The target was a DUF3630 family protein from unclassified Okeania, possibly a single domain of it.

Target sequence: MTQQQIATSPGLLEQLQELLQHPDFGFDVEIEQLTGATIYTFDTERSNFDLILESQSAILMQYYFIPSPDGEIDYWDVEFKKAHQIESVQKFLDLIK

Starting minibinder sequence: QSKKEKIEELLREVRGADRAAYYAVRKYTTKILKKRGKSFNDIDEEELEEIYEDVEEKLGDILAEFSGKGVVDFKALVKAIFEQQRAQ

Co-folded model of the target and the binder:
């Protein structure tokens, strides 16, 4: 029996969407037509992320910005690092911090 | 063949794949076009071949895993993405 309280709260996908609607987040949002997923795209200092919300899953795609030889970051050029299955809001927050 | 039938055929090619591979191919295809200042309607055959090469360079490991699951080559994924974007 868990001691943590998320009783009667919206499901994981709804909680993630509610978090992403905070005015301090600068997300680009789109609907992927073949899968029906909602895709939230955002950057941190060193990473570009896509949070992809499907009907029963949340996937966080993580890319690193590729520094140029002179140390400049090319925000157009990224290297795929990993796809993370997101099973909790806390895991999402830990990965994007 | 109708646009709907083409899309359904392409969806079947995505069905057994790791969804991550599909989304990664989608991301790089979109970024390549944006970096080149091109829309999905402006790409000729030579440029499309360059896009295939760029996608393969960036995603070879994911595409190899995708292929190893016996589903679809990345060119079909690129084509599906073009059909989706052009239908908008």
């Amino acid at each position: 029996m868990t001691q943590q309280q998320i009783a009667t709260s919206p499901g994981l996908l709804e909680q993630l969407q509610e978090l992403l609607q905070h005015p301090d987040f600068g997300f680009d949002v789109e609907i992927e037509q073949l899968t029906g997923a909602t895709i939230y795209t955002f950057d941190t200092e060193r990473s570009n992320f896509d949070l992809i919300l499907e009907s029963q899953s949340a996937i966080l795609m993580q890319y690193y910005f590729i520094p140029s030889p002179d140390g400049e970051i090319d925000y157009w050029d990224v290297e795929f690092k990993k796809a993370h299955q997101i099973e909790s809001v806390q895991k999402f927050l830990d990965l994007i911090k | 063949q109708s646009k709907k039938e083409k899309i359904e055929e392409l969806l079947r090619e995505v069905r057994g794949a790791d969804r991550a591979a599909y989304y990664a191919v989608r991301k790089y295809t979109t970024k390549i076009l944006k970096k080149r200042g091109k829309s999905f309607n402006d790409i000729d055959e030579e440029e499309l071949e360059e896009i295939y090469e760029d996608v393969e360079e960036k995603l070879g490991d994911i595409l190899a895993e995708f292929s190893g699951k016996g589903v679809v080559d990345f060119k079909a994924l690129v084509k599906a993405i073009f059909e989706q974007q052009r239908a908008q």

All structures and binding effects described here were predicted by computation, and none was measured.

## Mutant 1

Computationally, the binder carrying L59→M in helix 3 and Q84→R in helix 5 bound comparably to the parent sequence, meaning the best design so far. Neither side chain at binder position 59 held a steady contact. R84 still touched target L34 but lost glutamine's hydrogen bond to target E32 and packing on Q33, which therefore seemed dispensable. The parent sequence was kept.

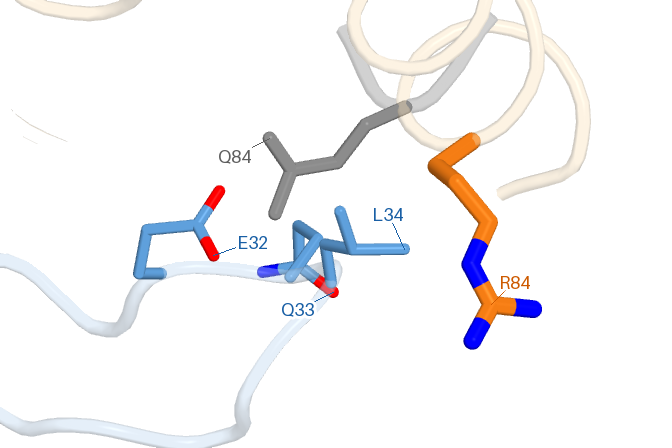
Q84→R beside target E32, Q33 and L34, with the old side chain gray, the new one orange and target residues blue. Each close-up shows one of several predicted models, with close polar atoms joined by dashes; only those that persist from model to model count as bonds in the text.

## Mutant 2

With Y23→F and A24→L in helix 2, predicted affinity held roughly steady. Lacking a hydroxyl, F23 lost the hydrogen bonds to target T35 and E54, but its ring still lay against target T35, I39 and I52. L24 reached target Y63 and F80, which alanine had not packed against. Gains and losses may have cancelled, and neither replacement was kept.

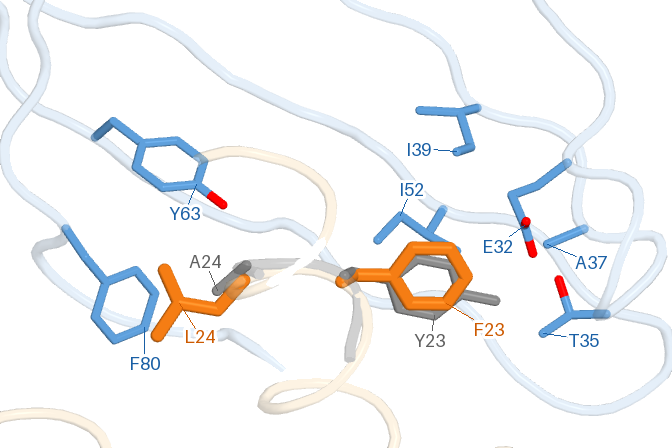
Y23→F and A24→L with target E32, T35, I39, I52, Y63 and F80.

## Mutant 3

The predicted affinity of the mutant with Y23→I and K27→H in helix 2 and A80→I in helix 5 was far lower than that of the parent sequence. No reliable binding pose emerged. The binder had given up Y23's ring and K27's salt bridge to target D50 and hydrogen bond to N48, while enlarging an alanine that grazed target L34. Any of these could have contributed, and all were discarded.

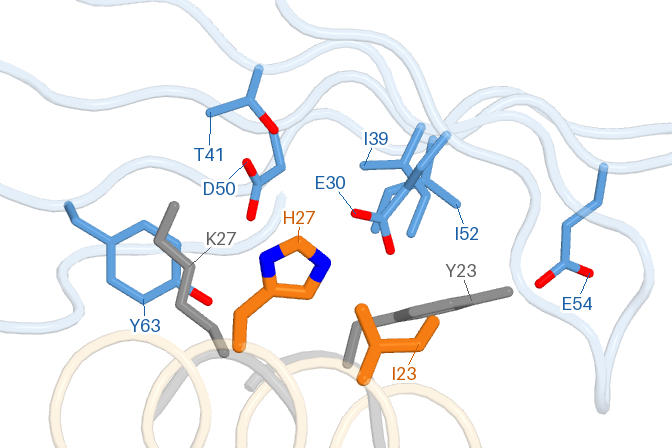
Y23→I and K27→H overlaid on the parent pose, near target I39, D50, I52, E54 and Y63.

## Mutant 4

Next to the parent sequence, the mutant with Y22→R and A24→V in helix 2 was predicted to bind far worse. It could not be placed confidently and was dropped. Y22 had hydrogen-bonded to target E32 and covered L34 and T35, a surface that flexible arginine may fit poorly. Binder position 24 had accepted leucine, but valine branches nearer the backbone and suits helices less, so it remained a suspect too.

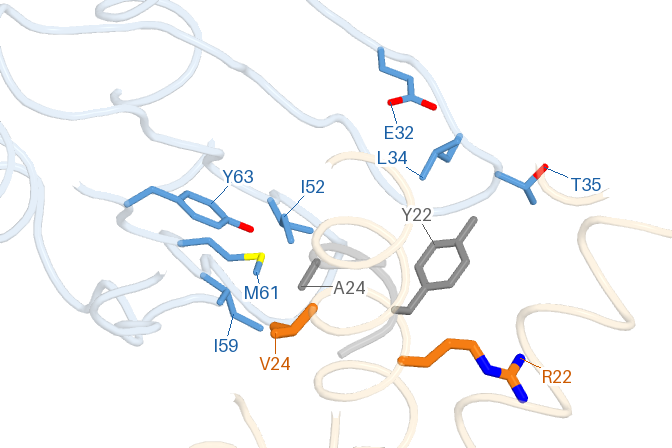
Y22→R and A24→V with target E32, L34, T35, M61 and Y63.

## Mutant 5

In the model, A20→S, K31→E and K35→R, all in helix 2, left binding much as it was. S20 touched target M61 as alanine had, and E31, like lysine, only brushed target W76. R35 traded a salt bridge with target D74 for packing on W76. Elsewhere, helix 1 gained contacts with target L34 and T35, while binder Y23 lost its hydrogen bond to T35. The parent sequence stayed.

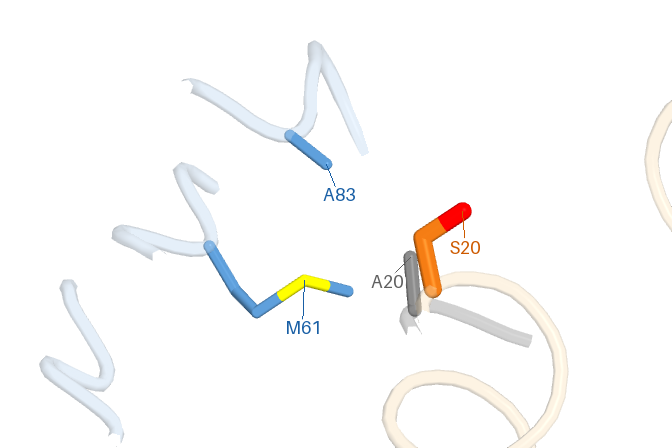
A20→S beside target M61 and A83.

## Mutant 6

K31→N in helix 2 and I62→H in helix 4 were evaluated together, and this binder was predicted to bind more strongly than the parent sequence. Where lysine had hardly made contact, N31 packed on target W76 and hydrogen-bonded to its backbone, a natural role for a short amide. H62 retained isoleucine's contact with target F80. Binder K35 also settled against target W76, and binder L59 against target F80. The new hydrogen bond was a plausible cause, though neither replacement was tested alone. This mutant became the parent sequence.

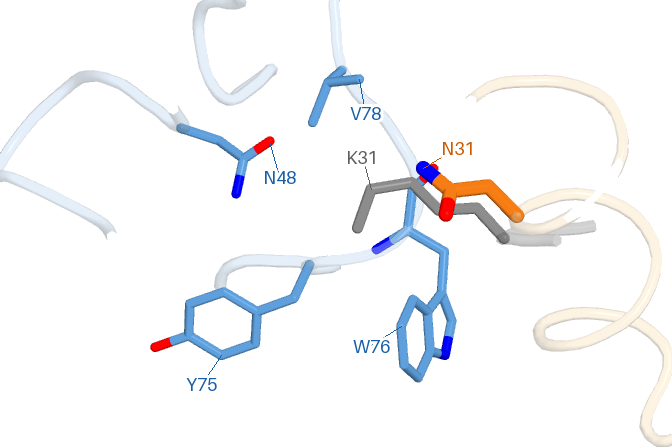
K31→N with target N48, Y75, W76 and V78.

## Mutant 7

Computationally, the binder carrying Y22→I in helix 2, with E65→Y and F66→K in helix 4, bound unfavorably compared with the parent sequence. I22 kept none of tyrosine's contacts with target E32, L34 and T35, and K66 lost phenylalanine's packing on target F80. Y65 found no partner where glutamate had skimmed target K81. Losing two well-placed rings probably mattered, and the mutant was set aside.

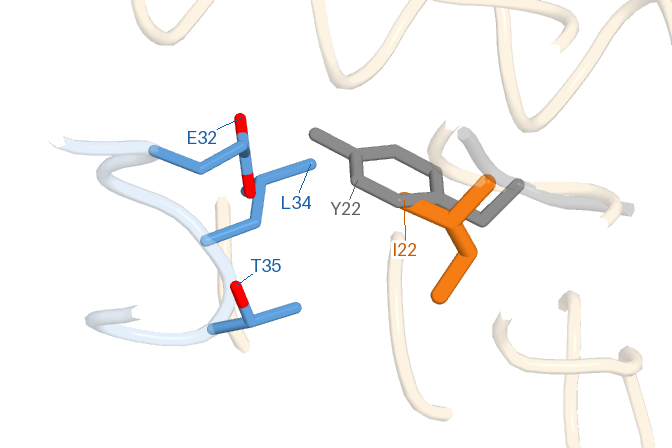
Y22→I beside target E32, L34 and T35.

## Mutant 8

When the binder was modified by L11→M in helix 1 and Q84→N in helix 5, its predicted affinity barely moved. Methionine took over leucine's hydrophobic contact with target L34. The shorter N84 also touched L34 but no longer reached target Q33. These conservative replacements were not retained.

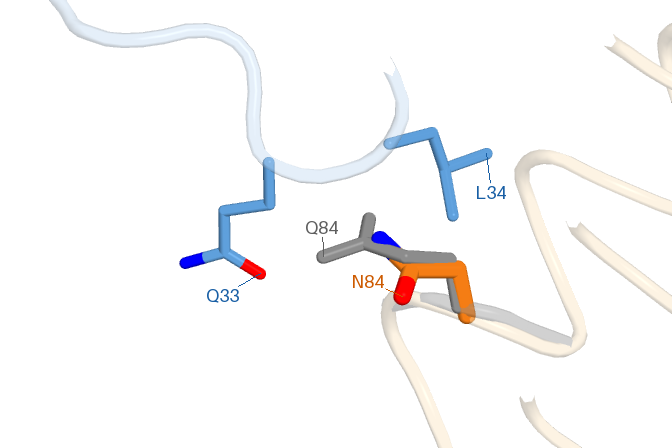
Q84→N beside target Q33 and L34.

## Mutant 9

For the mutant with V14→W in helix 1 and Q84→E in helix 5, computed affinity was about that of the parent sequence. Valine had grazed target L34 and T35, and tryptophan, despite its bulk, made no lasting contact. E84 kept the packing on target Q33 and L34 while placing a negative charge near target E32, at no evident net cost. The parent sequence stood.

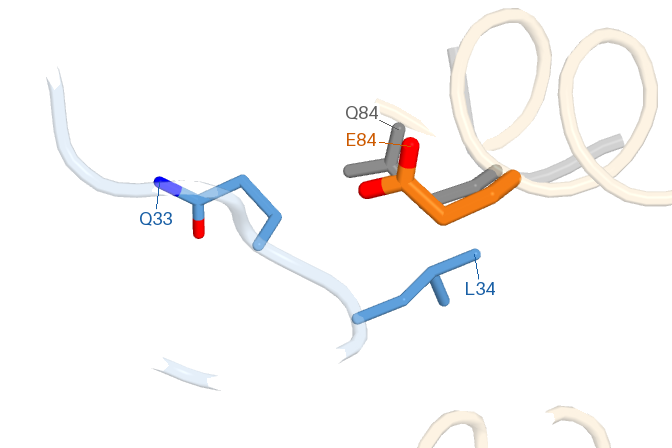
Q84→E beside target Q33 and L34.

## Mutant 10

Beside the parent sequence, the mutant with K34→E in helix 2 and E65→M in helix 4 bound worse in the model and was rejected. E34 preserved lysine's packing on target W76 and even added a hydrogen bond, while M65 made no steady contact. These contacts did not explain the decline. One possibility was that a negative charge sat poorly near target D74 and D77.

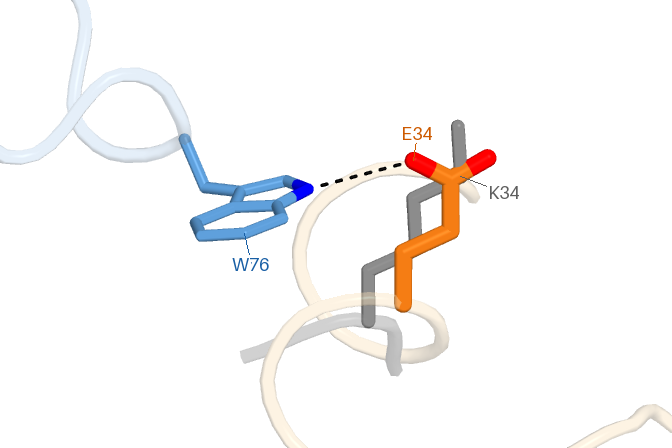
K34→E beside target W76.

## Mutant 11

The predicted effect of K27→Q in helix 2 and K58→L in helix 3 was to weaken binding. Q27 kept the contacts with target N48 and Y63 but, being neutral, lost the salt bridge to target D50. L58 lost the bridge to target D77. Binder K35 also parted from target D74, and binder L59 from target F80. Losing three charge pairs together may have been too costly, and the mutant was dropped.

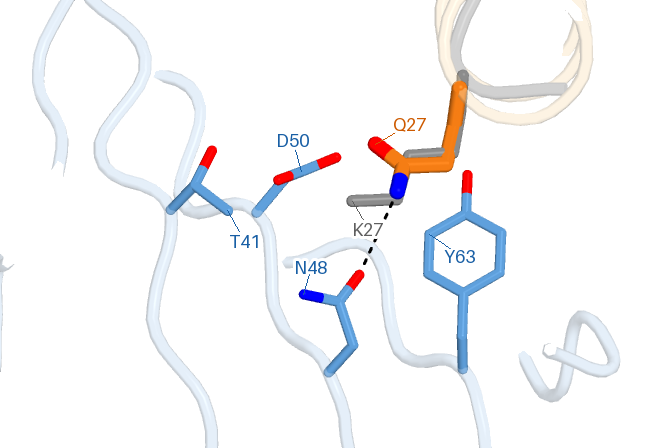
K27→Q with target T41, N48, D50 and Y63.

## Mutant 12

L11→M in helix 1 was evaluated with Y23→L and K27→Y in helix 2, and this binder was predicted to bind far more weakly than the parent sequence. It had no dependable pose and was discarded. M11 had been tolerated in mutant 8, so suspicion fell on the other two. As in mutant 3, the ring over target I39 and I52 and the charge facing target D50 had disappeared together.

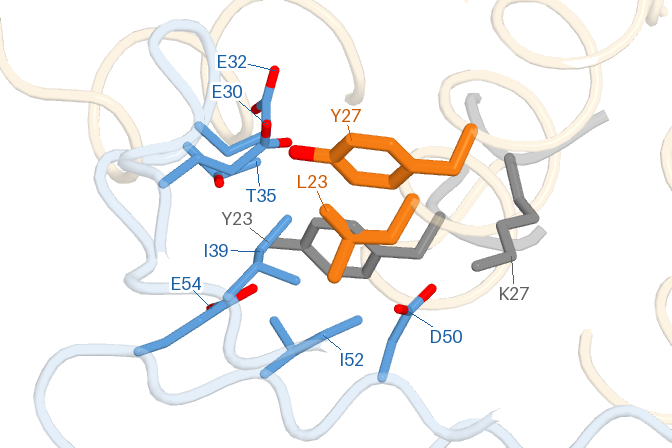
Y23→L and K27→Y overlaid on the parent pose, near target T35, I39, D50, I52 and E54.

## Mutant 13

By computation, the binder carrying L11→F in helix 1 and L59→R in helix 3 compared unfavorably with the parent sequence. F11 lost leucine's contact with target L34. R59 exchanged packing on target F80 for a salt bridge to D77 and a hydrogen bond to the V78 backbone. Meanwhile, binder Y28 lost its own bond to that backbone, and binder Y22 and Y23 each lost a packing contact. The new polar contacts apparently did not compensate, and neither replacement was kept.

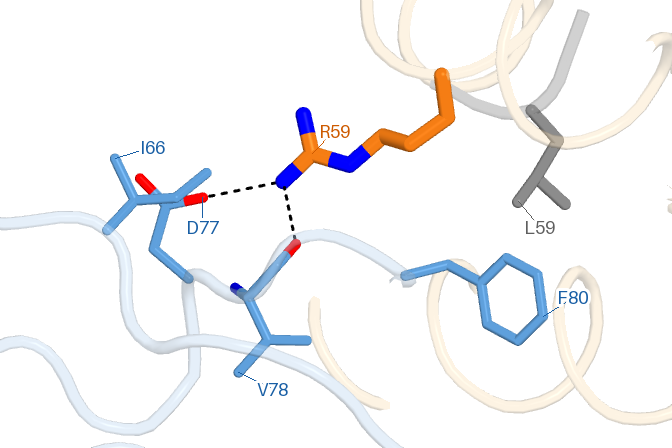
L59→R with target D77, V78 and F80.

## Mutant 14

Through Y22→W, Y23→F and R26→Y, the binder's helix 2 was remodelled, and its predicted affinity held about steady. W22 still hydrogen-bonded to target E32 and covered L34, while F23 lost its hydrogen bonds but packed on target I39 and I52. Y26 exchanged salt bridges with target E30 and E32 for a hydrogen bond to E30 and broader packing. Rings thus seemed to matter more than hydroxyls at binder positions 22 and 23. The parent sequence remained.

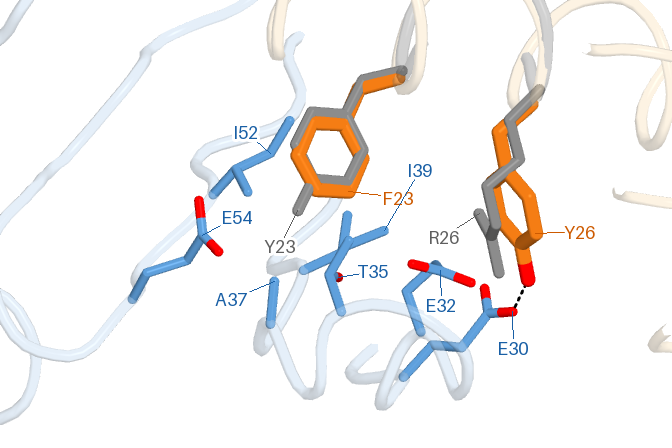
Y23→F and R26→Y with target E30, E32, T35, I39 and I52.

## Mutant 15

The mutant with K27→R and N31→Q in helix 2 and Q88→V at the C-terminus had lower predicted affinity than the parent sequence. R27 preserved the links to target N48, D50 and Y63, and binder position 88 had scarcely been in contact. Q31, one carbon longer than asparagine, still touched target W76 but lost the backbone hydrogen bond. Binder K35 also lost its bridge to target D74. This hinted that length mattered at position 31, and the mutant was not kept.

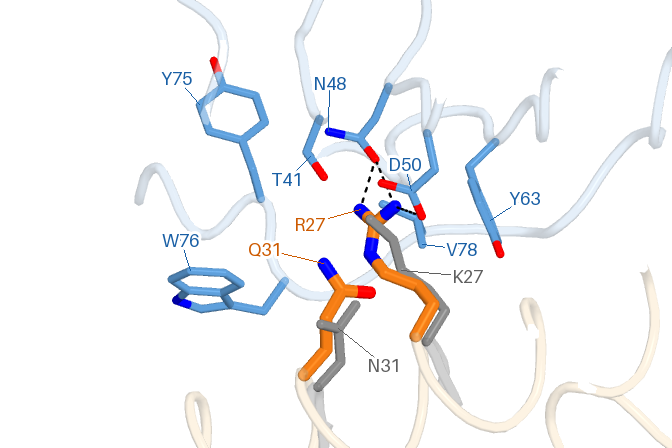
K27→R and N31→Q with target N48, D50, Y63 and W76.

## Mutant 16

Next to the parent sequence, the mutant with L11→A and V14→I in helix 1 and K58→G in helix 3 was predicted to bind better. A11 still touched target L34, I14 packed against it where valine had only grazed it, and binder I7 now reached target Q33 and L34. A smaller residue at position 11 may have let the helix fit more snugly, although no replacement was isolated. G58 gave up the salt bridge to target D77, but binder K35 gained packing there. All three were carried forward.

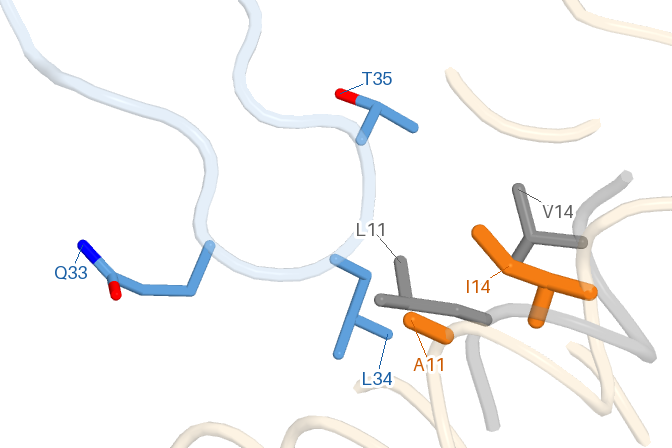
V14→I and L11→A with target Q33, L34 and T35.

## The design and its target

Mutant 16 was the best overall, with a confidently modelled interface and far better predicted binding than the starting design. It carried L11→A, V14→I, K31→N, K58→G and I62→H.

Final sequence: QSKKEKIEELAREIRGADRAAYYAVRKYTTNILKKRGKSFNDIDEEELEEIYEDVEEGLGDHLAEFSGKGVVDFKALVKAIFEQQRAQ

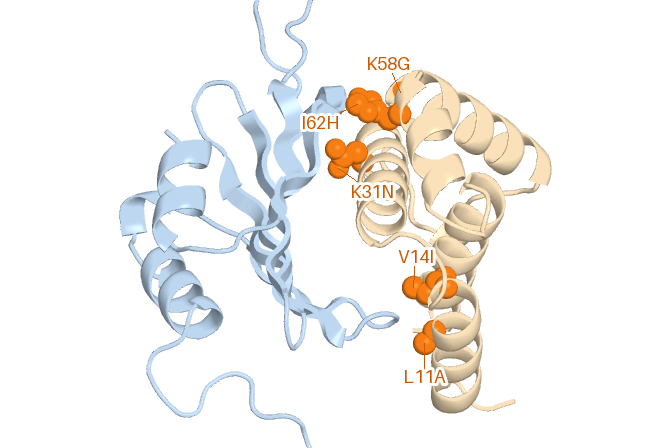
The final complex, with the target pale blue, the binder pale orange and side chains that differ from the start as orange spheres.

The predictions favored an interface carried by helix 2, with aromatic rings at binder positions 22 and 23 covering target L34, T35, I39 and I52. Binder Y28, never varied, packed on target Y63 and bonded to the backbone of V78 and F80. Lysine at binder position 27 paired with target D50, and a short amide at 31 met the backbone of target W76. Binder R19, R26 and K35 faced other acidic residues, though the bridges from 26 and 35 could be traded for other contacts.

On the flanks, the models favored aliphatic side chains at binder positions 7, 10, 11 and 14 around target L34, and binder L59, H62 and F66 against target F80. Binder position 84 was permissive. With the caution that replacements always came in groups, the predictions argued against non-aromatic residues at binder positions 22 and 23, a neutral residue at 27, a longer amide at 31, an acid at 34, and exchanging the packing on target F80 for charged side chains.